Antibody variants against an aromatic-ring-hydroxylating dioxygenase beta subunit

The target is the beta subunit of an aromatic-ring-hydroxylating dioxygenase from Pseudomonadota.

Target sequence: MQMIDQDLHSLLLHHAVDRFNAAYAATLDDRRFNEWPECFVEDARYKVQARENFDRGLPLALLALESQGMLRDRIYGTSQTIYHGPYYTRHVVSPARITHAGEGTADDPIRAEANYAVFRTKPGSVSEVYQVGRYIDAFVNTDNGLKLQSRTCVYDSEMVLNSLIYPV

Starting antibody Fv, heavy and light chains each numbered sequentially: VH: QITLKESGPTLVKPTQTLTLTCTFSGFTFYPLKILDSWIRQPPGKALEWLASISQFGRKTYNPSLKSRLTVTKDTSKNQVVLTMTNMDPVDTATYYCAREILNMLLYWGQGTLVTVSS VL: DIQMTQSPSSLSTSVGDRVTITCRASQDISDYVAWYQQKPGKAPKLLIYDASYLHSGVASRFSGSGSGTDFTFTISSLQPEDVATYFCQQTYTDVFTFGQGTKLEIK

A model of the two together, with the target as the first chain:
Amino acid sequence: MQMIDQDLHSLLLHHAVDRFNAAYAATLDDRRFNEWPECFVEDARYKVQARENFDRGLPLALLALESQGMLRDRIYGTSQTIYHGPYYTRHVVSPARITHAGEGTADDPIRAEANYAVFRTKPGSVSEVYQVGRYIDAFVNTDNGLKLQSRTCVYDSEMVLNSLIYPV
Amino acid sequence: QITLKESGPTLVKPTQTLTLTCTFSGFTFYPLKILDSWIRQPPGKALEWLASISQFGRKTYNPSLKSRLTVTKDTSKNQVVLTMTNMDPVDTATYYCAREILNMLLYWGQGTLVTVSS
Amino acid sequence: DIQMTQSPSSLSTSVGDRVTITCRASQDISDYVAWYQQKPGKAPKLLIYDASYLHSGVASRFSGSGSGTDFTFTISSLQPEDVATYFCQQTYTDVFTFGQGTKLEIK
């Protein structure tokens, strides 16, 4: 393979992951929560974990969902309670870093990381930080494009916000 | 060097079945989704997509032509084959194969003109 | 099927002029649009993908913009080698459709 072709394919892989992250963020920020589970494969894992626990290899997580079905159940619950405190959210996601350019199969996924900041705004209030951290991801190629096999959201705050129900 | 080469008959009689083969060489790409596509262009007219097949074997067809089209692939030979039944003079066109990556037809063959006449 | 309506069908302008070609999709397709250049007797060549991203090796005078249903392709300063037919393609679905093409000529 020529060097120009290798550079192009690396660029396209980063582009694909960045587009995925933009669409994922828009799905949540536009309150299209019923589409969020479709970002994942059937047996995907989603975890939100404090940095301290992640760095120490501890299993404790703020949220751990181990299938697309569990993601749908979570979104159904959120939809039923969202009227208690409607917030606007806004994701800002850094360019992705490809840490392993796997084959995009379940056994050899593409691994990537990106920094994220999610802000929330209550009506009548200034915007505030909801969560800051990084995504640690495994992606699989499908006929519908890239999907998450796993997303681990490692957040930096040691303090837990009172209202932590929105997916990040 | 990455190449795509269309091969098959250049003259076909009405009602006959056209079989075209696209041979790919120099490709080593993954981990991205790949579709191999057939597109035709009648002389002086717009491009018309015919069929695609993914690396996972999923086939898609132009709905207006679906009953006449079959696309298959032979990964051991790096070939994708298009079959189009019941050819008519209106099907006279240049037939291209192309490889799509990330929703763009990034690589194209040179094309082969297929003329349908008695 | 998603129809791509491209305009104008032909355009004649002078070297150095700005050229604008548009495509309209029959439904919202986000930014899933590619633009191609085709010279007579040659296969199409990709210029722009995902509405606004310049393909590697393509001159910077070419650009694209748009989202949703309305998309624009621009040549900022027309050069003699840009004489060709240009067309858009939607890639939002696996049933690909192309614009009718715009023949670009120099006066």

All structures and binding changes described here are computed predictions, not experimental observations.

Step 1. Heavy proline 31 is swapped to phenylalanine. The proline, in CDR-H1, rests against target Leu13 and Ile110, and its backbone hydrogen-bonds to target Asn141. Introduced into the parent sequence, meaning the best design so far, the swap produces a predicted loss in binding and is dropped. The variant cannot be placed reliably, but a large ring may fit poorly where compact proline sits.

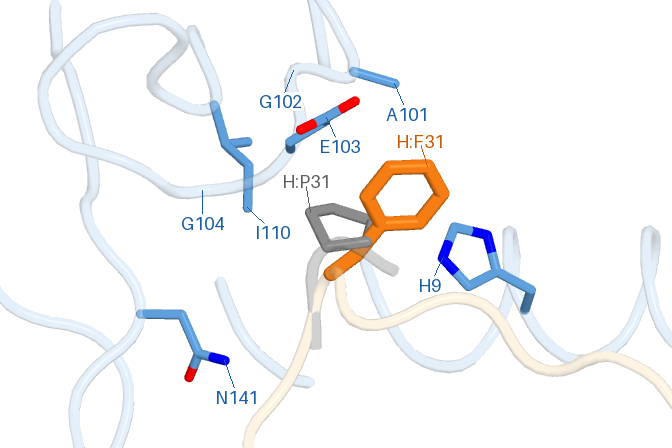
Heavy proline 31 (gray) to phenylalanine (orange), with target residues in blue, including His9, Glu103, Ile110 and Asn141. Throughout, dashed lines are the polar contacts of just the one model drawn; the text goes by what most predictions agree on, which may be fewer bonds.

Step 2. Heavy serine 54 to arginine replaces a CDR-H2 hydrogen-bond partner of target Asp143. Once this swap is made, the binder is expected to grip far more loosely than the parent sequence, so serine stays. No dependable binding geometry emerges. Although its charge complements aspartate, arginine is probably too long for this spot.

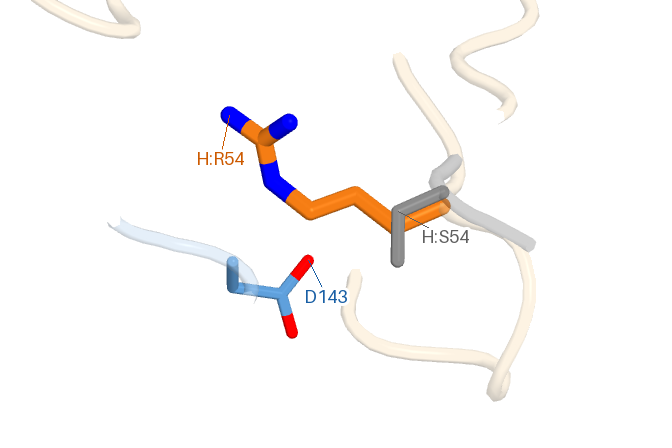
Heavy serine 54 to arginine, overlaid on the parent sequence's pose beside target Asp143.

Step 3. Heavy phenylalanine 56 to serine alters a CDR-H2 residue lying across target loop residues Asn141, Thr142 and Asp143. As far as predicted binding goes, the swap is highly detrimental, and it is discarded. The new contacts are uncertain, but serine presumably cannot replace the broad surface that the ring offers this loop.

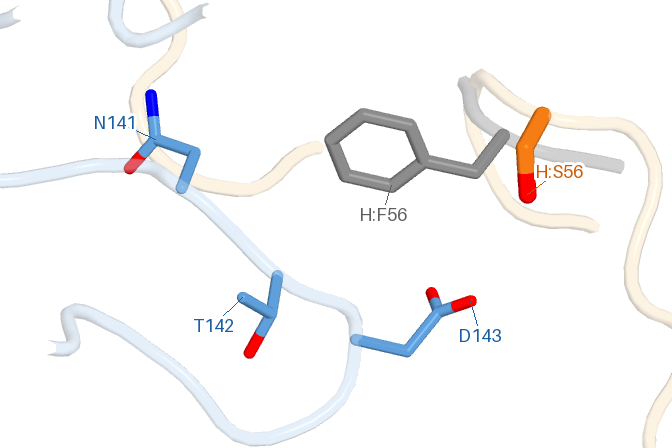
Heavy phenylalanine 56 to serine, overlaid on the parent sequence's pose beside target Asn141, Thr142 and Asp143.

Step 4. Heavy tyrosine 107 to arginine changes a CDR-H3 residue that grazes target Asp5, Leu8 and His9. This swap is expected to weaken the complex greatly, and tyrosine is retained. The variant has no reliable pose, and such faint original contacts do not explain so large a loss.

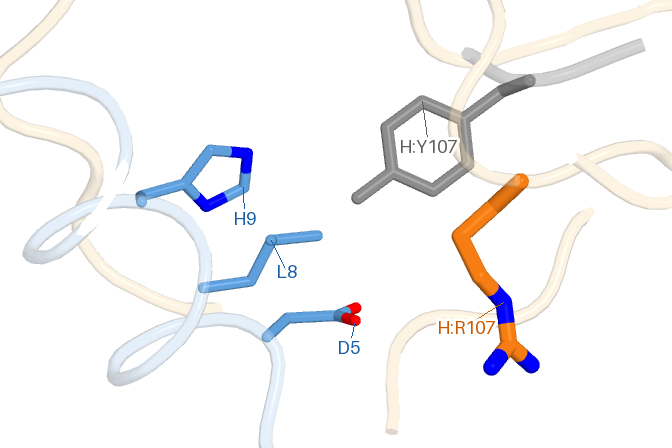
Heavy tyrosine 107 to arginine, near target Asp5, Leu8 and His9.

Step 5. Heavy glutamate 100 to alanine affects a CDR-H3 residue with no lasting target contact. Introduced into the parent sequence, it produces a large predicted gain in binding and is carried forward. Alanine makes no lasting contact either, and heavy Leu102 loses its packing against target Leu12, so contacts do not account for the gain. Removing a poorly accommodated charge may help the loop settle.

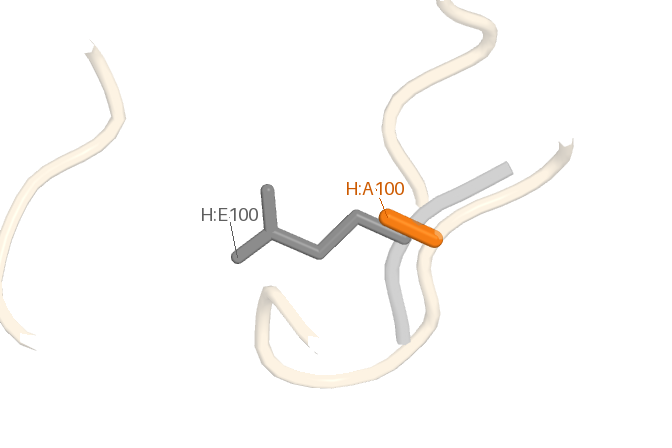
Heavy glutamate 100 to alanine, with no target residue near enough to show.

Step 6. Heavy isoleucine 101 to leucine reshapes a CDR-H3 side chain that brushes target His9 and Leu12. With this swap made, the modelled grip is looser, so isoleucine stays. Heavy Leu101 and Leu102 both now press on target Leu12, and light Asp50 gains packing against target Arg19. These additions leave the loss unexplained; perhaps isoleucine's beta branching better supports the loop.

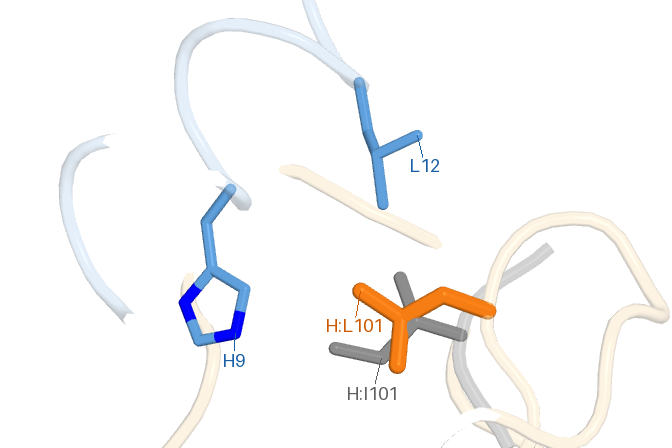
Heavy isoleucine 101 to leucine, near target His9 and Leu12.

Step 7. Heavy leucine 32 to phenylalanine enlarges a CDR-H1 residue seated on the target helix at Leu12 and Leu13. For computed binding, the swap is strongly detrimental and is set aside. The ring keeps both contacts and also reaches target His9, but its rigid bulk may match the helix surface less well than leucine does.

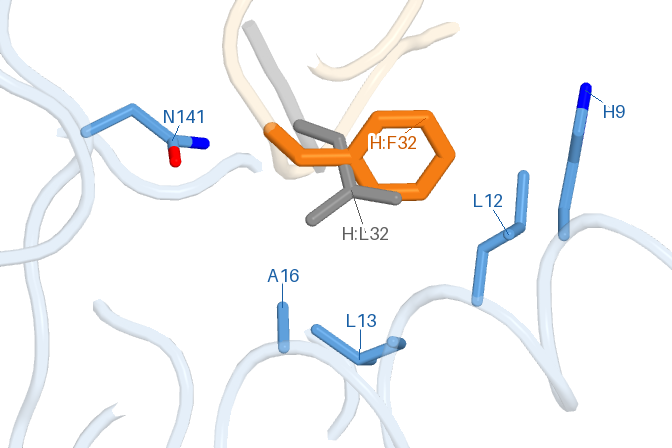
Heavy leucine 32 to phenylalanine, among target His9, Leu12, Leu13, Ala16 and Asn141.

Step 8. Heavy tyrosine 107 is swapped to serine. In the current parent sequence, this tyrosine hydrogen-bonds to target Asp5 and His9. The swap is expected to weaken the complex and is not kept. Serine makes no persistent contact, and light Tyr53 loses its packing on target His15. A hydroxyl apparently needs the ring's reach to serve here.

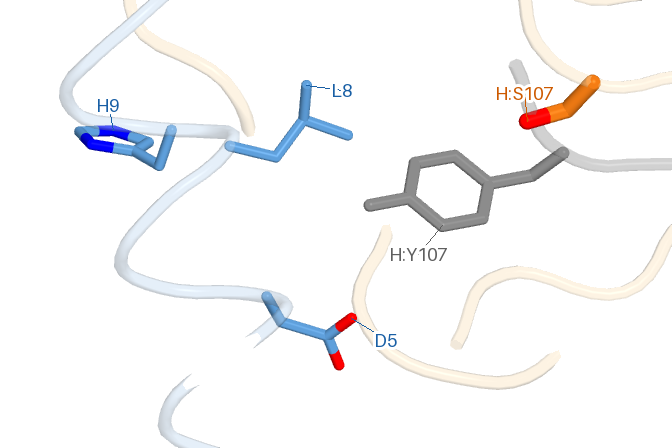
Heavy tyrosine 107 to serine, near target Asp5, Leu8 and His9.

Step 9. Heavy leucine 106 to alanine shortens a CDR-H3 residue that now only skims target Leu12. In the parent sequence, it produces a predicted loss in binding, so leucine remains. Alanine has no stable target contact. Heavy Gln1 meets target Gln2, but heavy Leu102 leaves target Ala16 and heavy Tyr107 loses its hydrogen bond to target His9. The leucine may therefore act by positioning its neighbors.

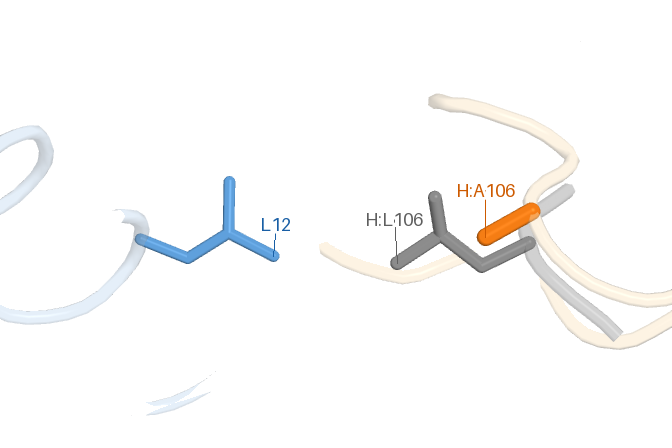
Heavy leucine 106 to alanine, near target Leu12.

Step 10. Light serine 30 to arginine changes a CDR-L1 residue with no consistent target contact. Once it is made, the binder is predicted to grip more tightly, and the swap joins the parent sequence. The arginine lies near the like charge of target Arg32, while light Asp50 gains packing against target Arg19. That packing also appears in step 6, so the contacts offer no clear explanation.

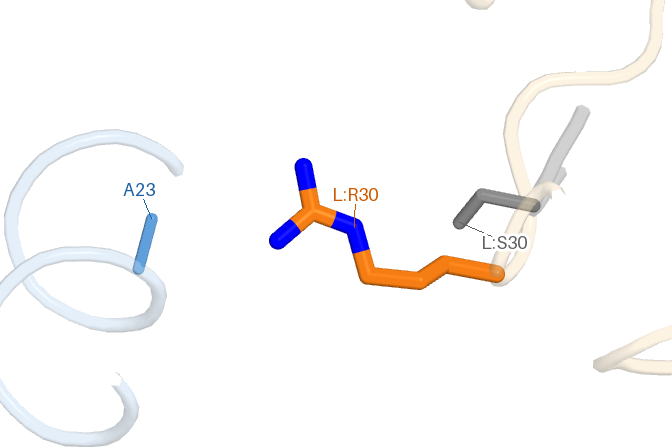
Light serine 30 to arginine, near target Ala23.

Step 11. Heavy serine 54 to lysine again replaces the residue hydrogen-bonded to target Asp143. As far as modelled binding goes, the swap is highly detrimental, and serine is kept. Lysine lies against Asp143 and hydrogen-bonds to its backbone, while the backbones of heavy Phe56 and Arg58 also bond to that aspartate. However, heavy Lys33 trades its hold on target Asp143 for packing on target Gly145, and heavy Tyr107 loses packing on target Asp5. As with arginine, a long cationic side chain seems to disturb an arrangement that suits serine.

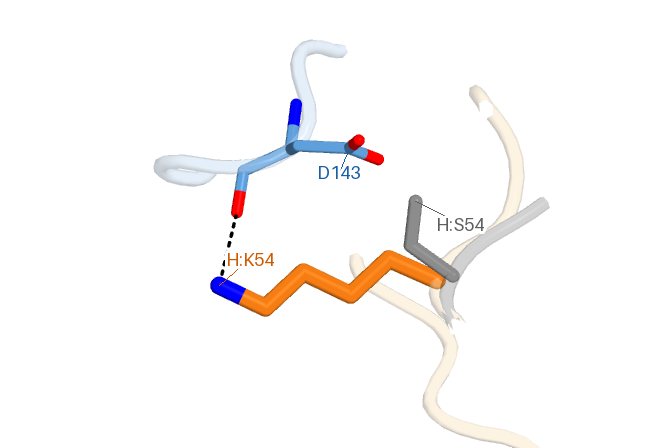
Heavy serine 54 to lysine, beside target Asp143.

Step 12. Heavy tyrosine 30 to valine replaces a CDR-H1 residue that leans on target His9 and hydrogen-bonds to its backbone. The swap is expected to strengthen the complex and is carried forward. Valine keeps the packing without the hydrogen bond, and the backbone of heavy Ile2 gains a bond to target Asp5. The smaller side chain may let this helix seat better.

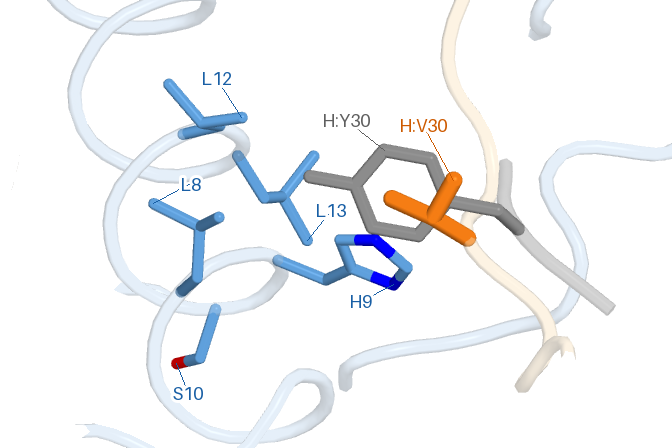
Heavy tyrosine 30 to valine, near target Leu8, His9, Ser10, Leu12 and Leu13.

Step 13. Light serine 56 to valine alters a CDR-L2 residue in glancing contact with target Met3. Introduced into the parent sequence, it produces essentially no net change in predicted binding and is not adopted. Valine merely brushes target Leu8 and Leu11, probably burying too little surface to matter.

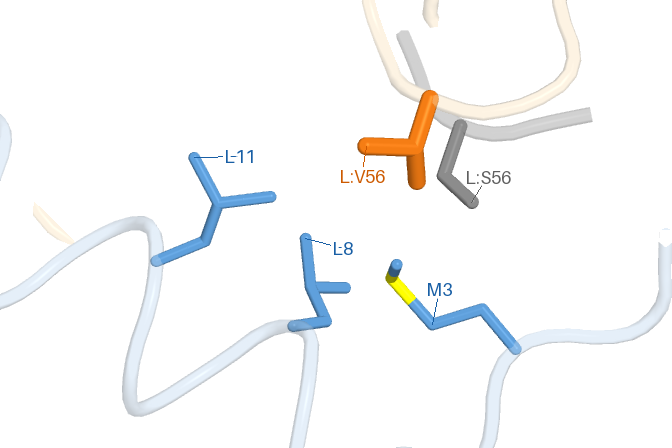
Light serine 56 to valine, near target Met3, Leu8 and Leu11.

Step 14. Heavy phenylalanine 29 to proline changes a CDR-H1 residue now resting on target Glu103. With the swap made, the binder is expected to grip about as tightly as the parent sequence, which stands. Proline only grazes target His9, suggesting that the ring's contact contributes little.

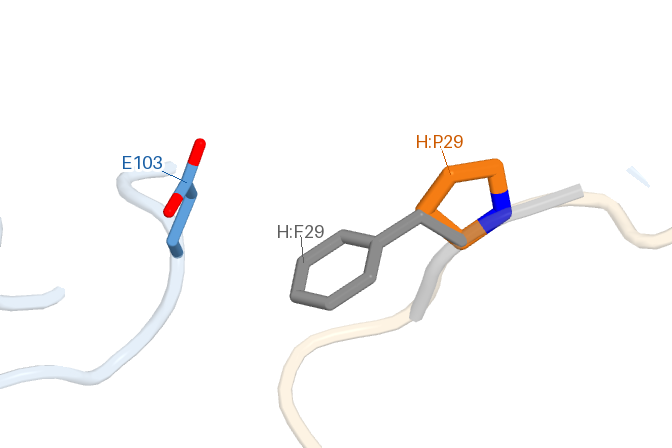
Heavy phenylalanine 29 to proline, near target Glu103.

The best design combines heavy tyrosine 30 to valine, heavy glutamate 100 to alanine and light serine 30 to arginine. It is predicted to bind far better than the starting antibody, and its interface is modelled with confidence.

Final sequence: VH: QITLKESGPTLVKPTQTLTLTCTFSGFTFVPLKILDSWIRQPPGKALEWLASISQFGRKTYNPSLKSRLTVTKDTSKNQVVLTMTNMDPVDTATYYCARAILNMLLYWGQGTLVTVSS VL: DIQMTQSPSSLSTSVGDRVTITCRASQDIRDYVAWYQQKPGKAPKLLIYDASYLHSGVASRFSGSGSGTDFTFTISSLQPEDVATYFCQQTYTDVFTFGQGTKLEIK

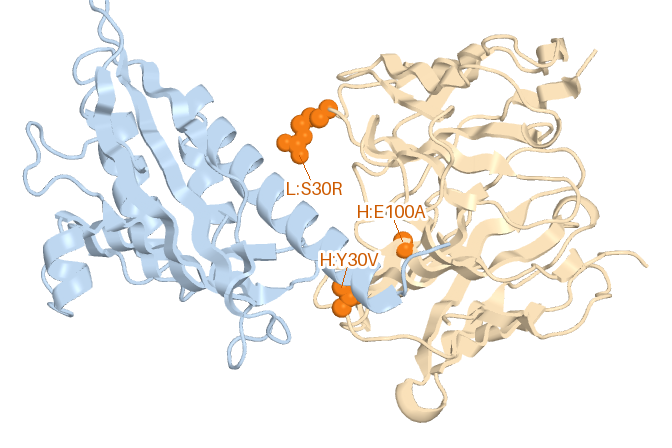
The final complex, with the target pale blue, the binder pale orange and side chains that differ from the start as orange spheres.

Along the target helix from Asp5 to Ala16, the predictions favor aliphatic side chains of the right shape: heavy Val30 and Ile101 at target His9, heavy Pro31 and Leu32 at target Leu13, and heavy Leu106 in apparent support of CDR-H3. They also favor tyrosine at heavy 107, which reaches target Asp5 and His9. At the target loop from Asn141 to Asp143, they prefer a small hydrogen-bonding serine at heavy 54 and an aromatic ring at heavy 56. Light Asp31 and Asp50 form salt bridges with target Arg19, and light Tyr49 and Tyr53 cover target His15, although no swap tests these four.

The predictions also prefer alanine to glutamate at heavy 100 and arginine to serine at light 30, for reasons the contacts leave open. They disfavor phenylalanine at heavy 31 or 32, long cationic residues at heavy 54 or 107, and trimming heavy 56, 106 or 107. Against this target, added contacts alone do not assure stronger predicted binding.